The starting design is a 79-residue helical minibinder that rests its first two helices against a phage tail assembly protein from Paenibacillus.

Target sequence: MKENENTEQVEKVEVATAGTVIRLSRPFTWEGVEYKELDLNFERLTGDEIVSLESDFLALNEGKNFIPYMKSEHPAYQAVLAAKALGVHYNFMKKLPAKDFNRVTKAARDFLRDWD

Starting binder sequence: SEEMEETLEEDLEITREDLEDSAEPLVRRLILEMAKQFIREVAEFYRDLFGLDPADVAAIIEEYFARLDALHAAAEAAN

This is the structural model for those sequences.
Amino acid sequence: MKENENTEQVEKVEVATAGTVIRLSRPFTWEGVEYKELDLNFERLTGDEIVSLESDFLALNEGKNFIPYMKSEHPAYQAVLAAKALGVHYNFMKKLPAKDFNRVTKAARDFLRDWD
Amino acid sequence: SEEMEETLEEDLEITREDLEDSAEPLVRRLILEMAKQFIREVAEFYRDLFGLDPADVAAIIEEYFARLDALHAAAEAAN
Repeated sequence: MKENENTEQVEKVEVATAGTVIRLSRPFTWEGVEYKELDLNFERLTGDEIVSLESDFLALNEGKNFIPYMKSEHPAYQAVLAAKALGVHYNFMKKLPAKDFNRVTKAARDFLRDWD
Repeated sequence: SEEMEETLEEDLEITREDLEDSAEPLVRRLILEMAKQFIREVAEFYRDLFGLDPADVAAIIEEYFARLDALHAAAEAAN
């Protein structure tokens, strides 16, 4: 099983290690930097950043009744993960056009689904 | 919005599978309750983020609740 997955992963290794590149629907300026695409390199995330993701998500939900059922399917969780992968504050995600927010959170969802 | 509804449809499909895979009536009831709360939370997240009309979002939540009730009833009948 793992050997067959490794064979296919070998053919795609450079893509997997480079992360996911999302071309934005239009140029987006954040803190004086213009972005035309986003490189979502989830593979660079460390254990400390993953722990930080959990506490960041809890902070976003402070004072809310949150149920952990299907947490990885929640767009806010996906958005926090994406912000970590980009090295930006969560507010970056909130300012993206709706189409681009959806593309970026979907990429994070795909990564989370492949995590296990 | 189209983005919200795409997400809610995916969430509904996951819940359908969870209900079909659960043999215990109490577990299916718990899944139904949790899925409804999750659907509301996600819809309200998109409402606030995209500035969607609260009445439209409330109507969409009611629609998905009715669909969840139907999925639960179908899972009950199959077991």

Binder helix 2 supplies most of the nonpolar contact. Its Phe38 lies against target Tyr69, Met70, Glu73 and His74, and its Phe45 against target His74, Pro75, Ala76 and Phe101. Helix 1 is more polar: binder Thr15 and Asp18 hydrogen-bond to target Tyr69, and binder Glu10 forms a salt bridge with target Arg109. All structures and binding effects here are computed estimates, presumably sensible but never measured. Each design is made from and compared with the parent, the best design up to that point.

## Design 1: F38Q/E41Q/L49F

F38Q/E41Q/L49F is predicted to weaken binding. Binder Gln38 hydrogen-bonds to the backbone of target Met70 but gives up the ring's contacts with Tyr69, Glu73 and His74. Binder Gln41 loses the hydrogen bond to target Ile67, while Phe49 keeps the leucine's partners. Lost aromatic packing is a plausible cause, though the mutations are not separated.

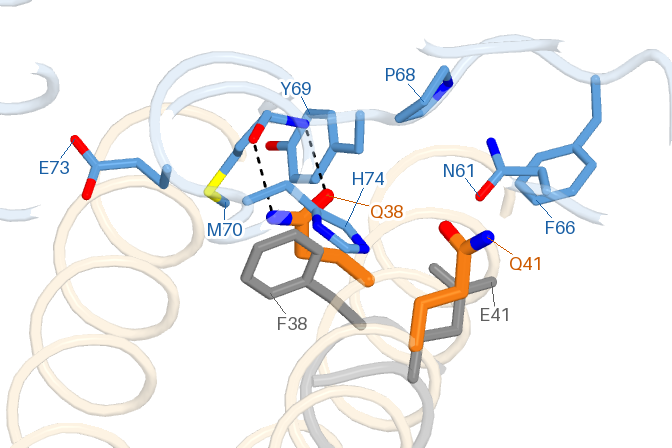
F38Q and E41Q near target Phe66, Met70 and His74, with old side chains gray, new ones orange and target residues blue. Throughout, dashed lines are the polar contacts of just the one model drawn; the text counts only contacts that most of the models share.

## Design 2: E41S

With E41S, predicted binding is improved. The helix 2 glutamate touches target Phe66 and hydrogen-bonds to the Ile67 backbone; serine instead rests against Ile67 and hydrogen-bonds to target His74. A short hydroxyl side chain seems to suit the space beside the histidine. This design becomes the parent.

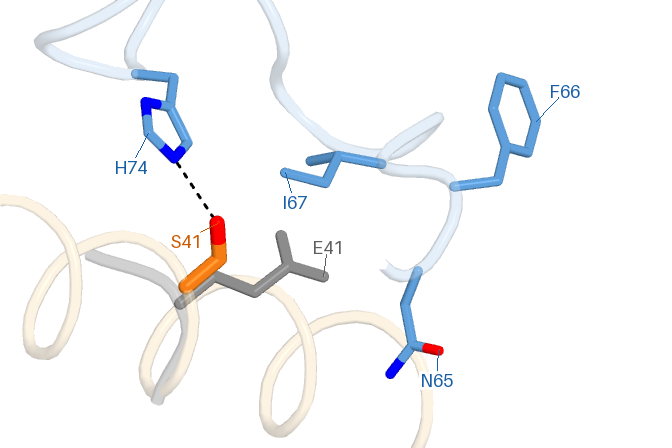
E41S with target Phe66, Ile67 and His74.

## Design 3: E6Q/T7Y/F45L

E6Q/T7Y/F45L leaves predicted binding about the same. Binder Gln6 trades a salt bridge with target Lys106 for a hydrogen bond to Asn102, and binder Tyr7 gains hydrogen bonds to target Gln78 and Thr105. On helix 2, Leu45 loses target His74 and Phe101. The gains and losses may cancel, and the parent stays.

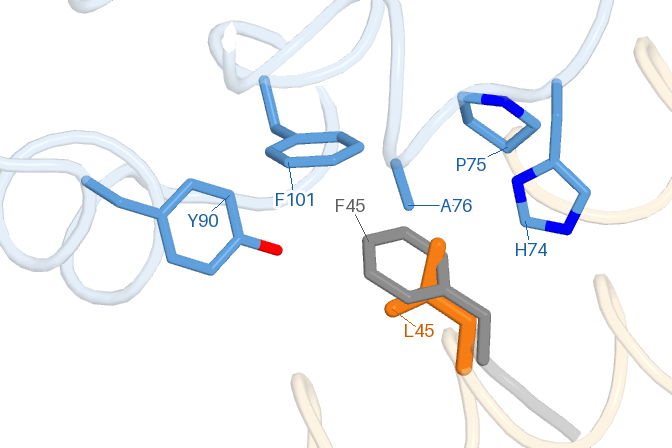
F45L among target His74, Pro75, Ala76 and Phe101.

## Design 4: E3A

Predicted binding is essentially unchanged by E3A, which is not kept. Near the start of helix 1, alanine touches target Asn102 as the glutamate does, suggesting that this contact needs neither length nor charge.

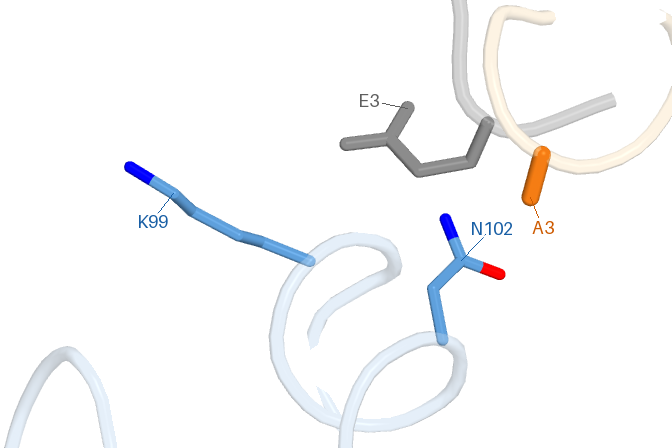
E3A beside target Lys99 and Asn102.

## Design 5: F45V

F45V gives a large predicted loss. Valine still meets target His74 and Ala76 but no longer reaches Pro75 or Phe101. The binder probably needs a longer nonpolar side chain to span this patch, and β-branched valine is also less favorable in a helix.

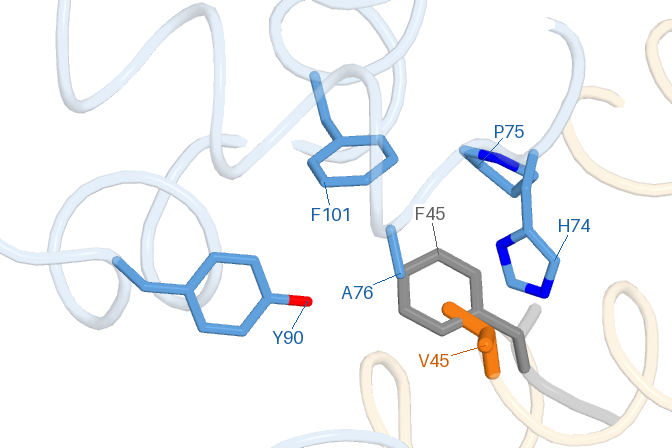
F45V with target His74, Pro75, Ala76 and Phe101.

## Design 6: E6Q/I14W/F38L

E6Q/I14W/F38L makes little difference to predicted binding, so the parent stays. Binder Leu38 retains only target Met70, binder Trp14 leaves target Met70 and Glu73 for Arg113, and the salt bridge to target Lys106 passes from binder position 6 to Glu10. A smaller hydrophobic residue at 38 appears tolerable, at least in this company.

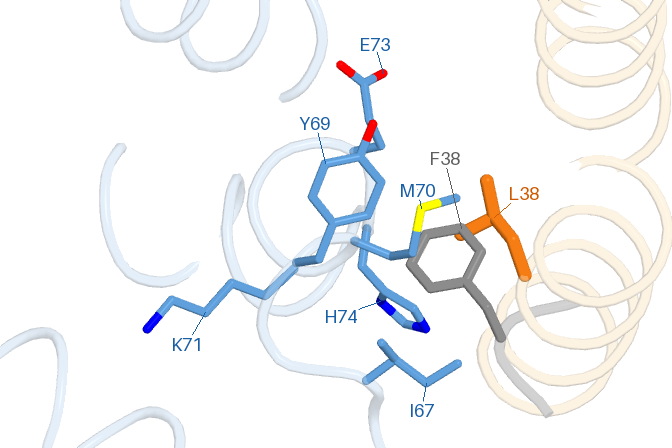
F38L facing target Tyr69, Met70, Glu73 and His74.

## Design 7: F38A/S41H/F45S

F38A/S41H/F45S is predicted to weaken binding greatly. The binder cannot be placed reliably on the target, so its new contacts are unknown. Removing both central rings, along with the serine that bonds to target His74, probably leaves helix 2 little to hold on with.

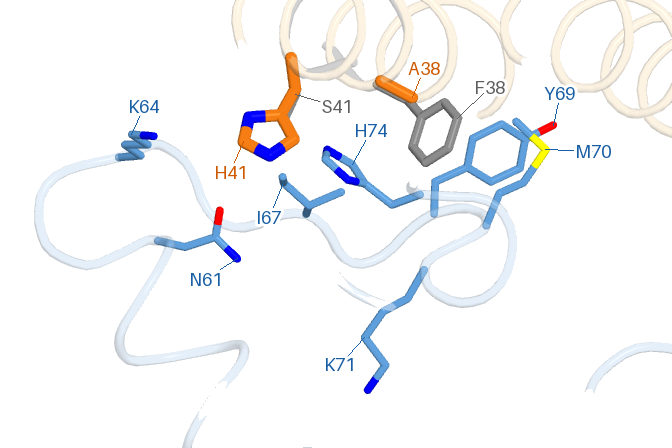
F38A and S41H laid onto the parent's pose, near target Ile67, Met70 and His74.

## Design 8: A35V/F38M/F45W

Predicted binding is sharply reduced by A35V/F38M/F45W. Binder Val35 touches target Met70 in place of Tyr69, and binder Met38 loses target Ile67 and Tyr69. Binder Trp45 keeps the phenylalanine's partners and adds target Tyr90. A looser hold on the target's Tyr69 loop may be responsible, but no single mutation can be blamed.

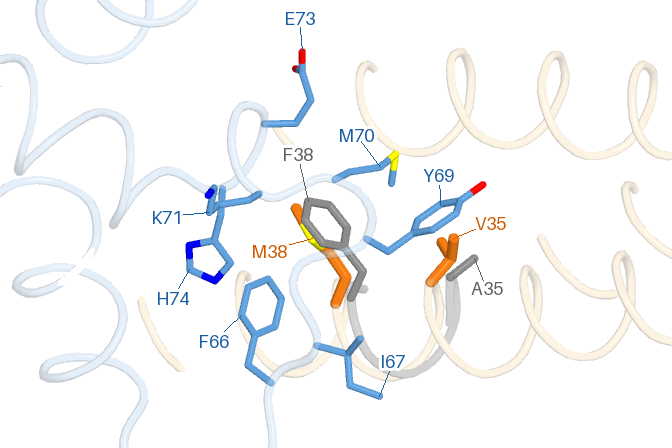
F38M and A35V along target Ile67, Tyr69 and Met70.

## Design 9: S41Y

S41Y brings a large predicted loss. Tyrosine leans on target Phe66, giving up the serine's contact with Ile67 and its hydrogen bond to His74. As in the comparison with glutamate, the short side chain seems better placed to pair with the histidine.

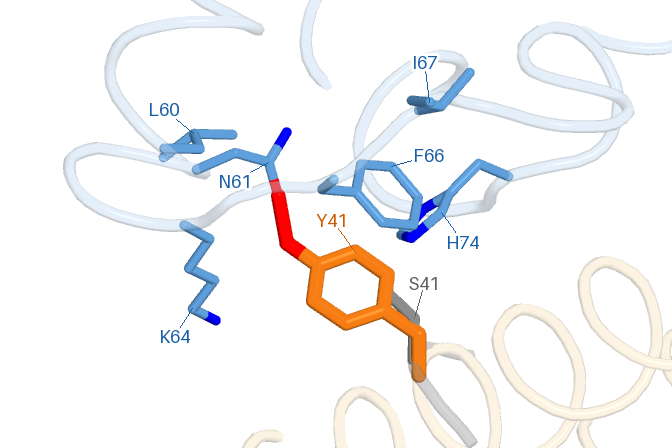
S41Y near target Phe66, Ile67 and His74.

## Design 10: T7V/D11N/M34Q

T7V/D11N/M34Q is predicted to strengthen binding. Where binder Met34 touches target Tyr69, Gln34 hydrogen-bonds to the target's Ile67 backbone and lies against Ile67 and Met70. D11N removes a negative charge close to target Glu73, while binder position 7 remains marginal. The new bond and reduced repulsion could both help, even though binder Glu10 loses its salt bridges. All three mutations pass into the new parent.

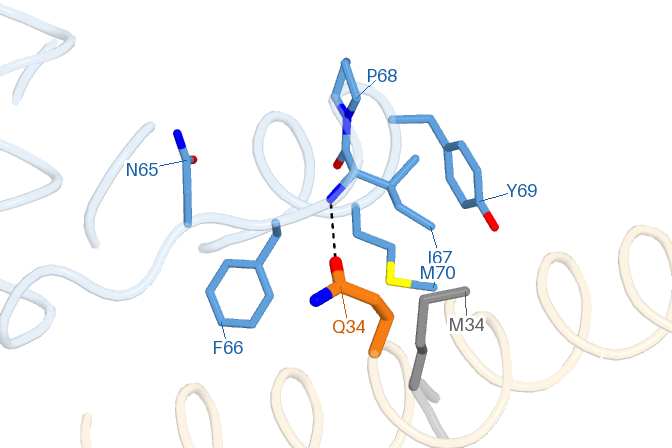
M34Q beside target Ile67, Tyr69 and Met70.

## Design 11: A35G

With A35G, predicted binding is greatly reduced. The alanine only grazes target Met70, and glycine makes no lasting contact, so direct packing explains little. Glycine may destabilize helix 2; elsewhere, binder Ile14 loses its contact with target Tyr69, and binder Asp18 its hydrogen bond to that residue.

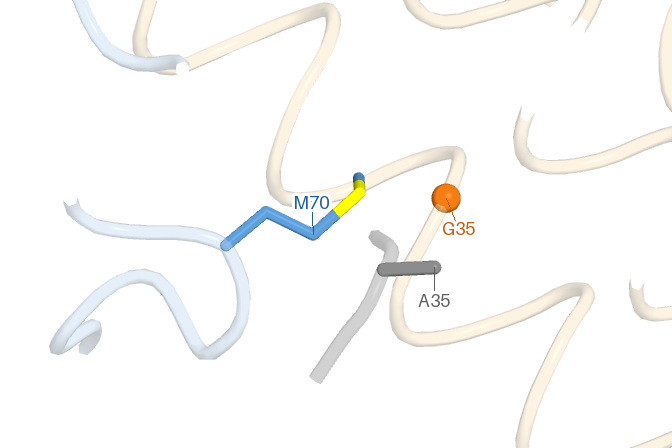
A35G opposite target Met70.

## Design 12: T15I

T15I yields a predicted gain. The parent's threonine only brushes target Met70, whereas isoleucine sits against both Tyr69 and Met70, plausibly giving them a better nonpolar partner on helix 1. The binder also shifts, and its Glu10 regains salt bridges with target Arg109 and Arg113, so the benefit may not be purely local. This design is the new parent.

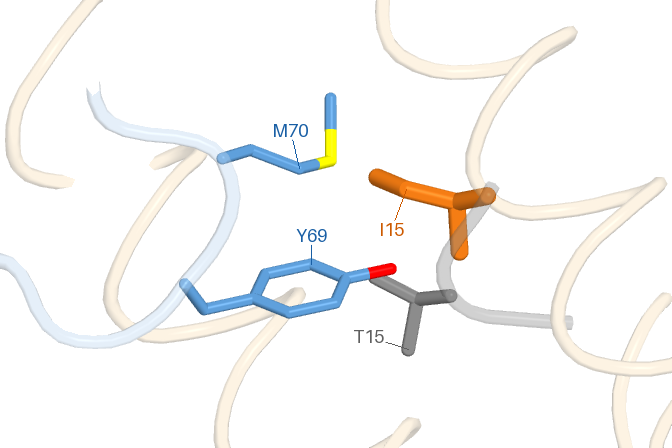
T15I with target Tyr69 and Met70.

## Design 13: V7W/Q34W/A35W

A large predicted loss follows V7W/Q34W/A35W. Each binder tryptophan finds target partners: Trp7 reaches Glu73 and Pro75, Trp34 adds Phe66 to Tyr69, and Trp35 meets Met70. However, binder Ile14 loses target Met70 and Glu73, and binder Ile15 loses target Tyr69. The bulky rings may displace more useful packing.

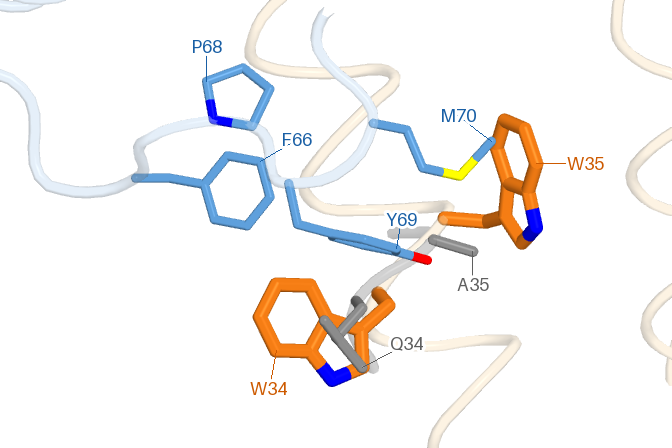
Q34W and A35W near target Phe66, Tyr69 and Met70.

## Design 14: V42R

V42R leaves predicted binding about level and is not carried forward. Arginine keeps the valine's contact with target Pro75 but not with His74. Its long aliphatic stem may partly stand in for valine on helix 2.

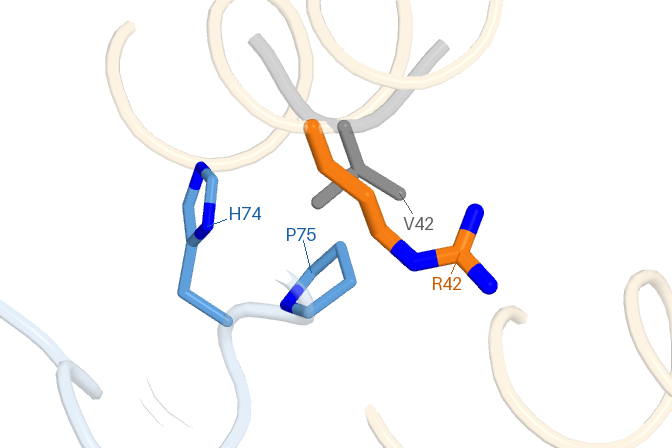
V42R beside target His74 and Pro75.

## Design 15: L49F

Predicted binding is effectively unchanged with L49F. The helix 2 leucine touches target Lys94 and Phe101, and phenylalanine adds Tyr90 and Met93. Wider contact at this end of the interface brings no evident benefit, and the parent stays.

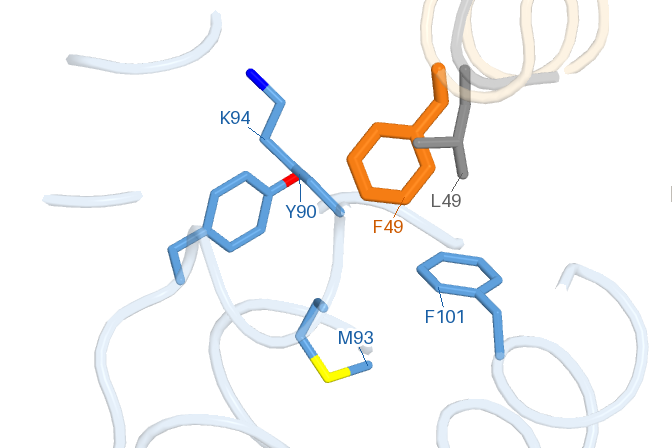
L49F among target Tyr90, Met93, Lys94 and Phe101.

## Design 16: Q37E/F38E/L49F

Q37E/F38E/L49F is predicted to weaken binding severely. Binder Glu38 hydrogen-bonds to the backbone of target Tyr69 and Met70 but loses Glu73 and His74. Binder position 37 stays peripheral, and L49F alone is neutral. The likeliest cause is therefore F38E, which replaces a nonpolar ring with a negative charge near target Glu73, although it is not tested alone.

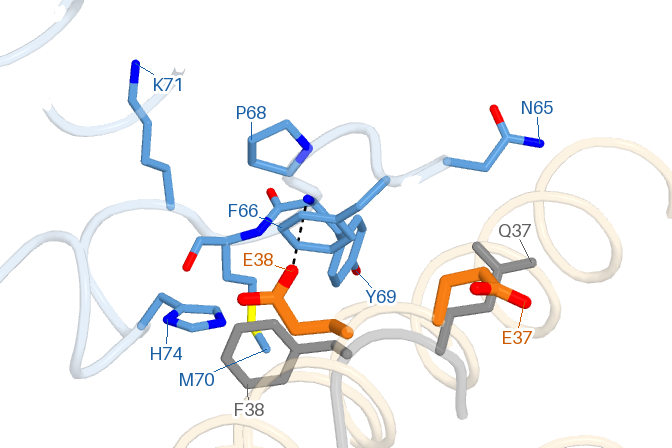
F38E and Q37E with target Phe66, Tyr69, Met70 and His74.

## Design 17: F65D

F65D has no appreciable effect on predicted binding and is not kept. The position is on binder helix 3, where neither residue makes a stable contact with the target. This says little about whether the binder's own fold tolerates the charge.

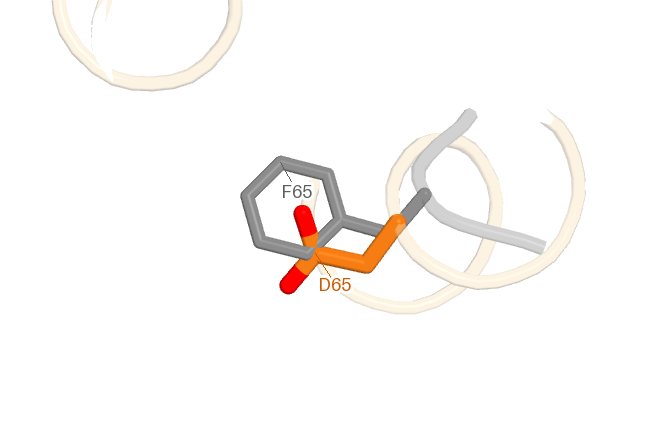
F65D, with no target residue close enough to draw.

## Design 18: N11K/I14Y/Y46N

With N11K/I14Y/Y46N, predicted binding is much reduced. Binder Lys11 gains a salt bridge to target Glu73 but also sits near the positive Arg109 and Arg113. Binder Tyr14 exchanges target Glu73 for Arg113, and binder Asn46 scarcely reaches target Pro75, on which the tyrosine rests. Repulsion and lost packing may both contribute.

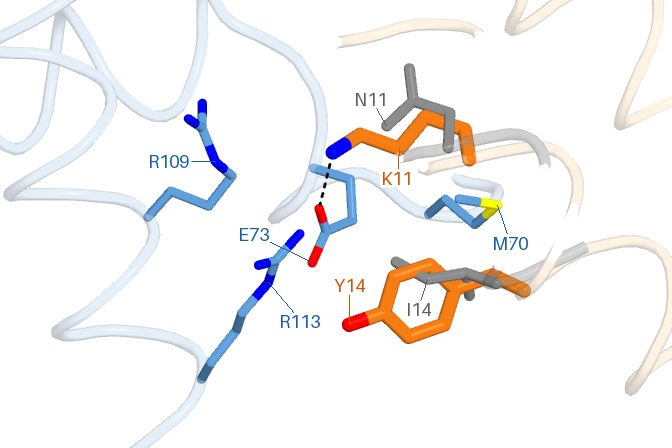
I14Y and N11K near target Met70, Glu73, Arg109 and Arg113.

## The resulting binder

The best design overall is design 12, which carries T7V/D11N/T15I/M34Q/E41S. Its predicted binding is greatly improved over the start, and its interface is modelled with confidence.

Final binder sequence: SEEMEEVLEENLEIIREDLEDSAEPLVRRLILEQAKQFIRSVAEFYRDLFGLDPADVAAIIEEYFARLDALHAAAEAAN

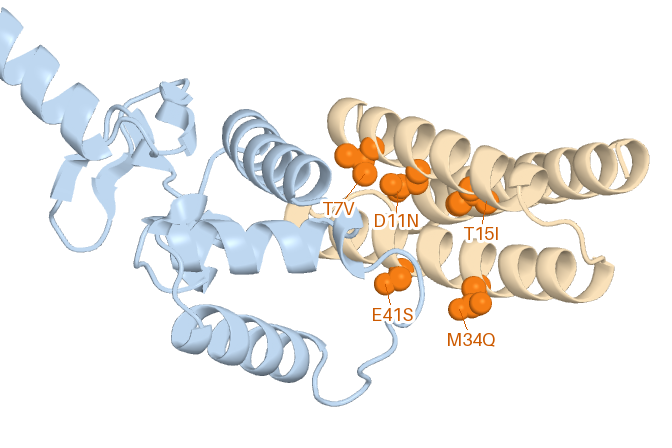
The final complex, with the target pale blue, the binder pale orange and side chains that differ from the start as orange spheres.

## What the target wants

The predictions favor a nonpolar face on binder helix 2, with Phe38 against target Tyr69, Met70, Glu73 and His74, and binder Phe45 reaching from target His74 to Phe101. Leucine is tolerated at either position alongside other mutations. Binder Val42, Tyr46, Leu49 and Phe50 extend this face, with some freedom at 42 and 49. Position 41 does best with a small hydrogen-bonding serine for target His74, and position 35 with alanine.

On helix 1, the predictions favor a hydrophobic Ile15 against target Tyr69 and Met70, supported by binder Ile14 and Asp18. Neutral Asn11 is favored as part of a set with binder Val7 and Gln34, plausibly because both acidic and basic target residues lie near it.

The changes to avoid on their own are valine at binder position 45, tyrosine at 41 and glycine at 35. Combinations that put a polar residue at 38, crowd the interface with tryptophans, or join Lys11 to the loss of Tyr46 also give predicted losses. Added contacts appear to be worth little when they cost the binder its existing fit against the target's loop and the helices beside it.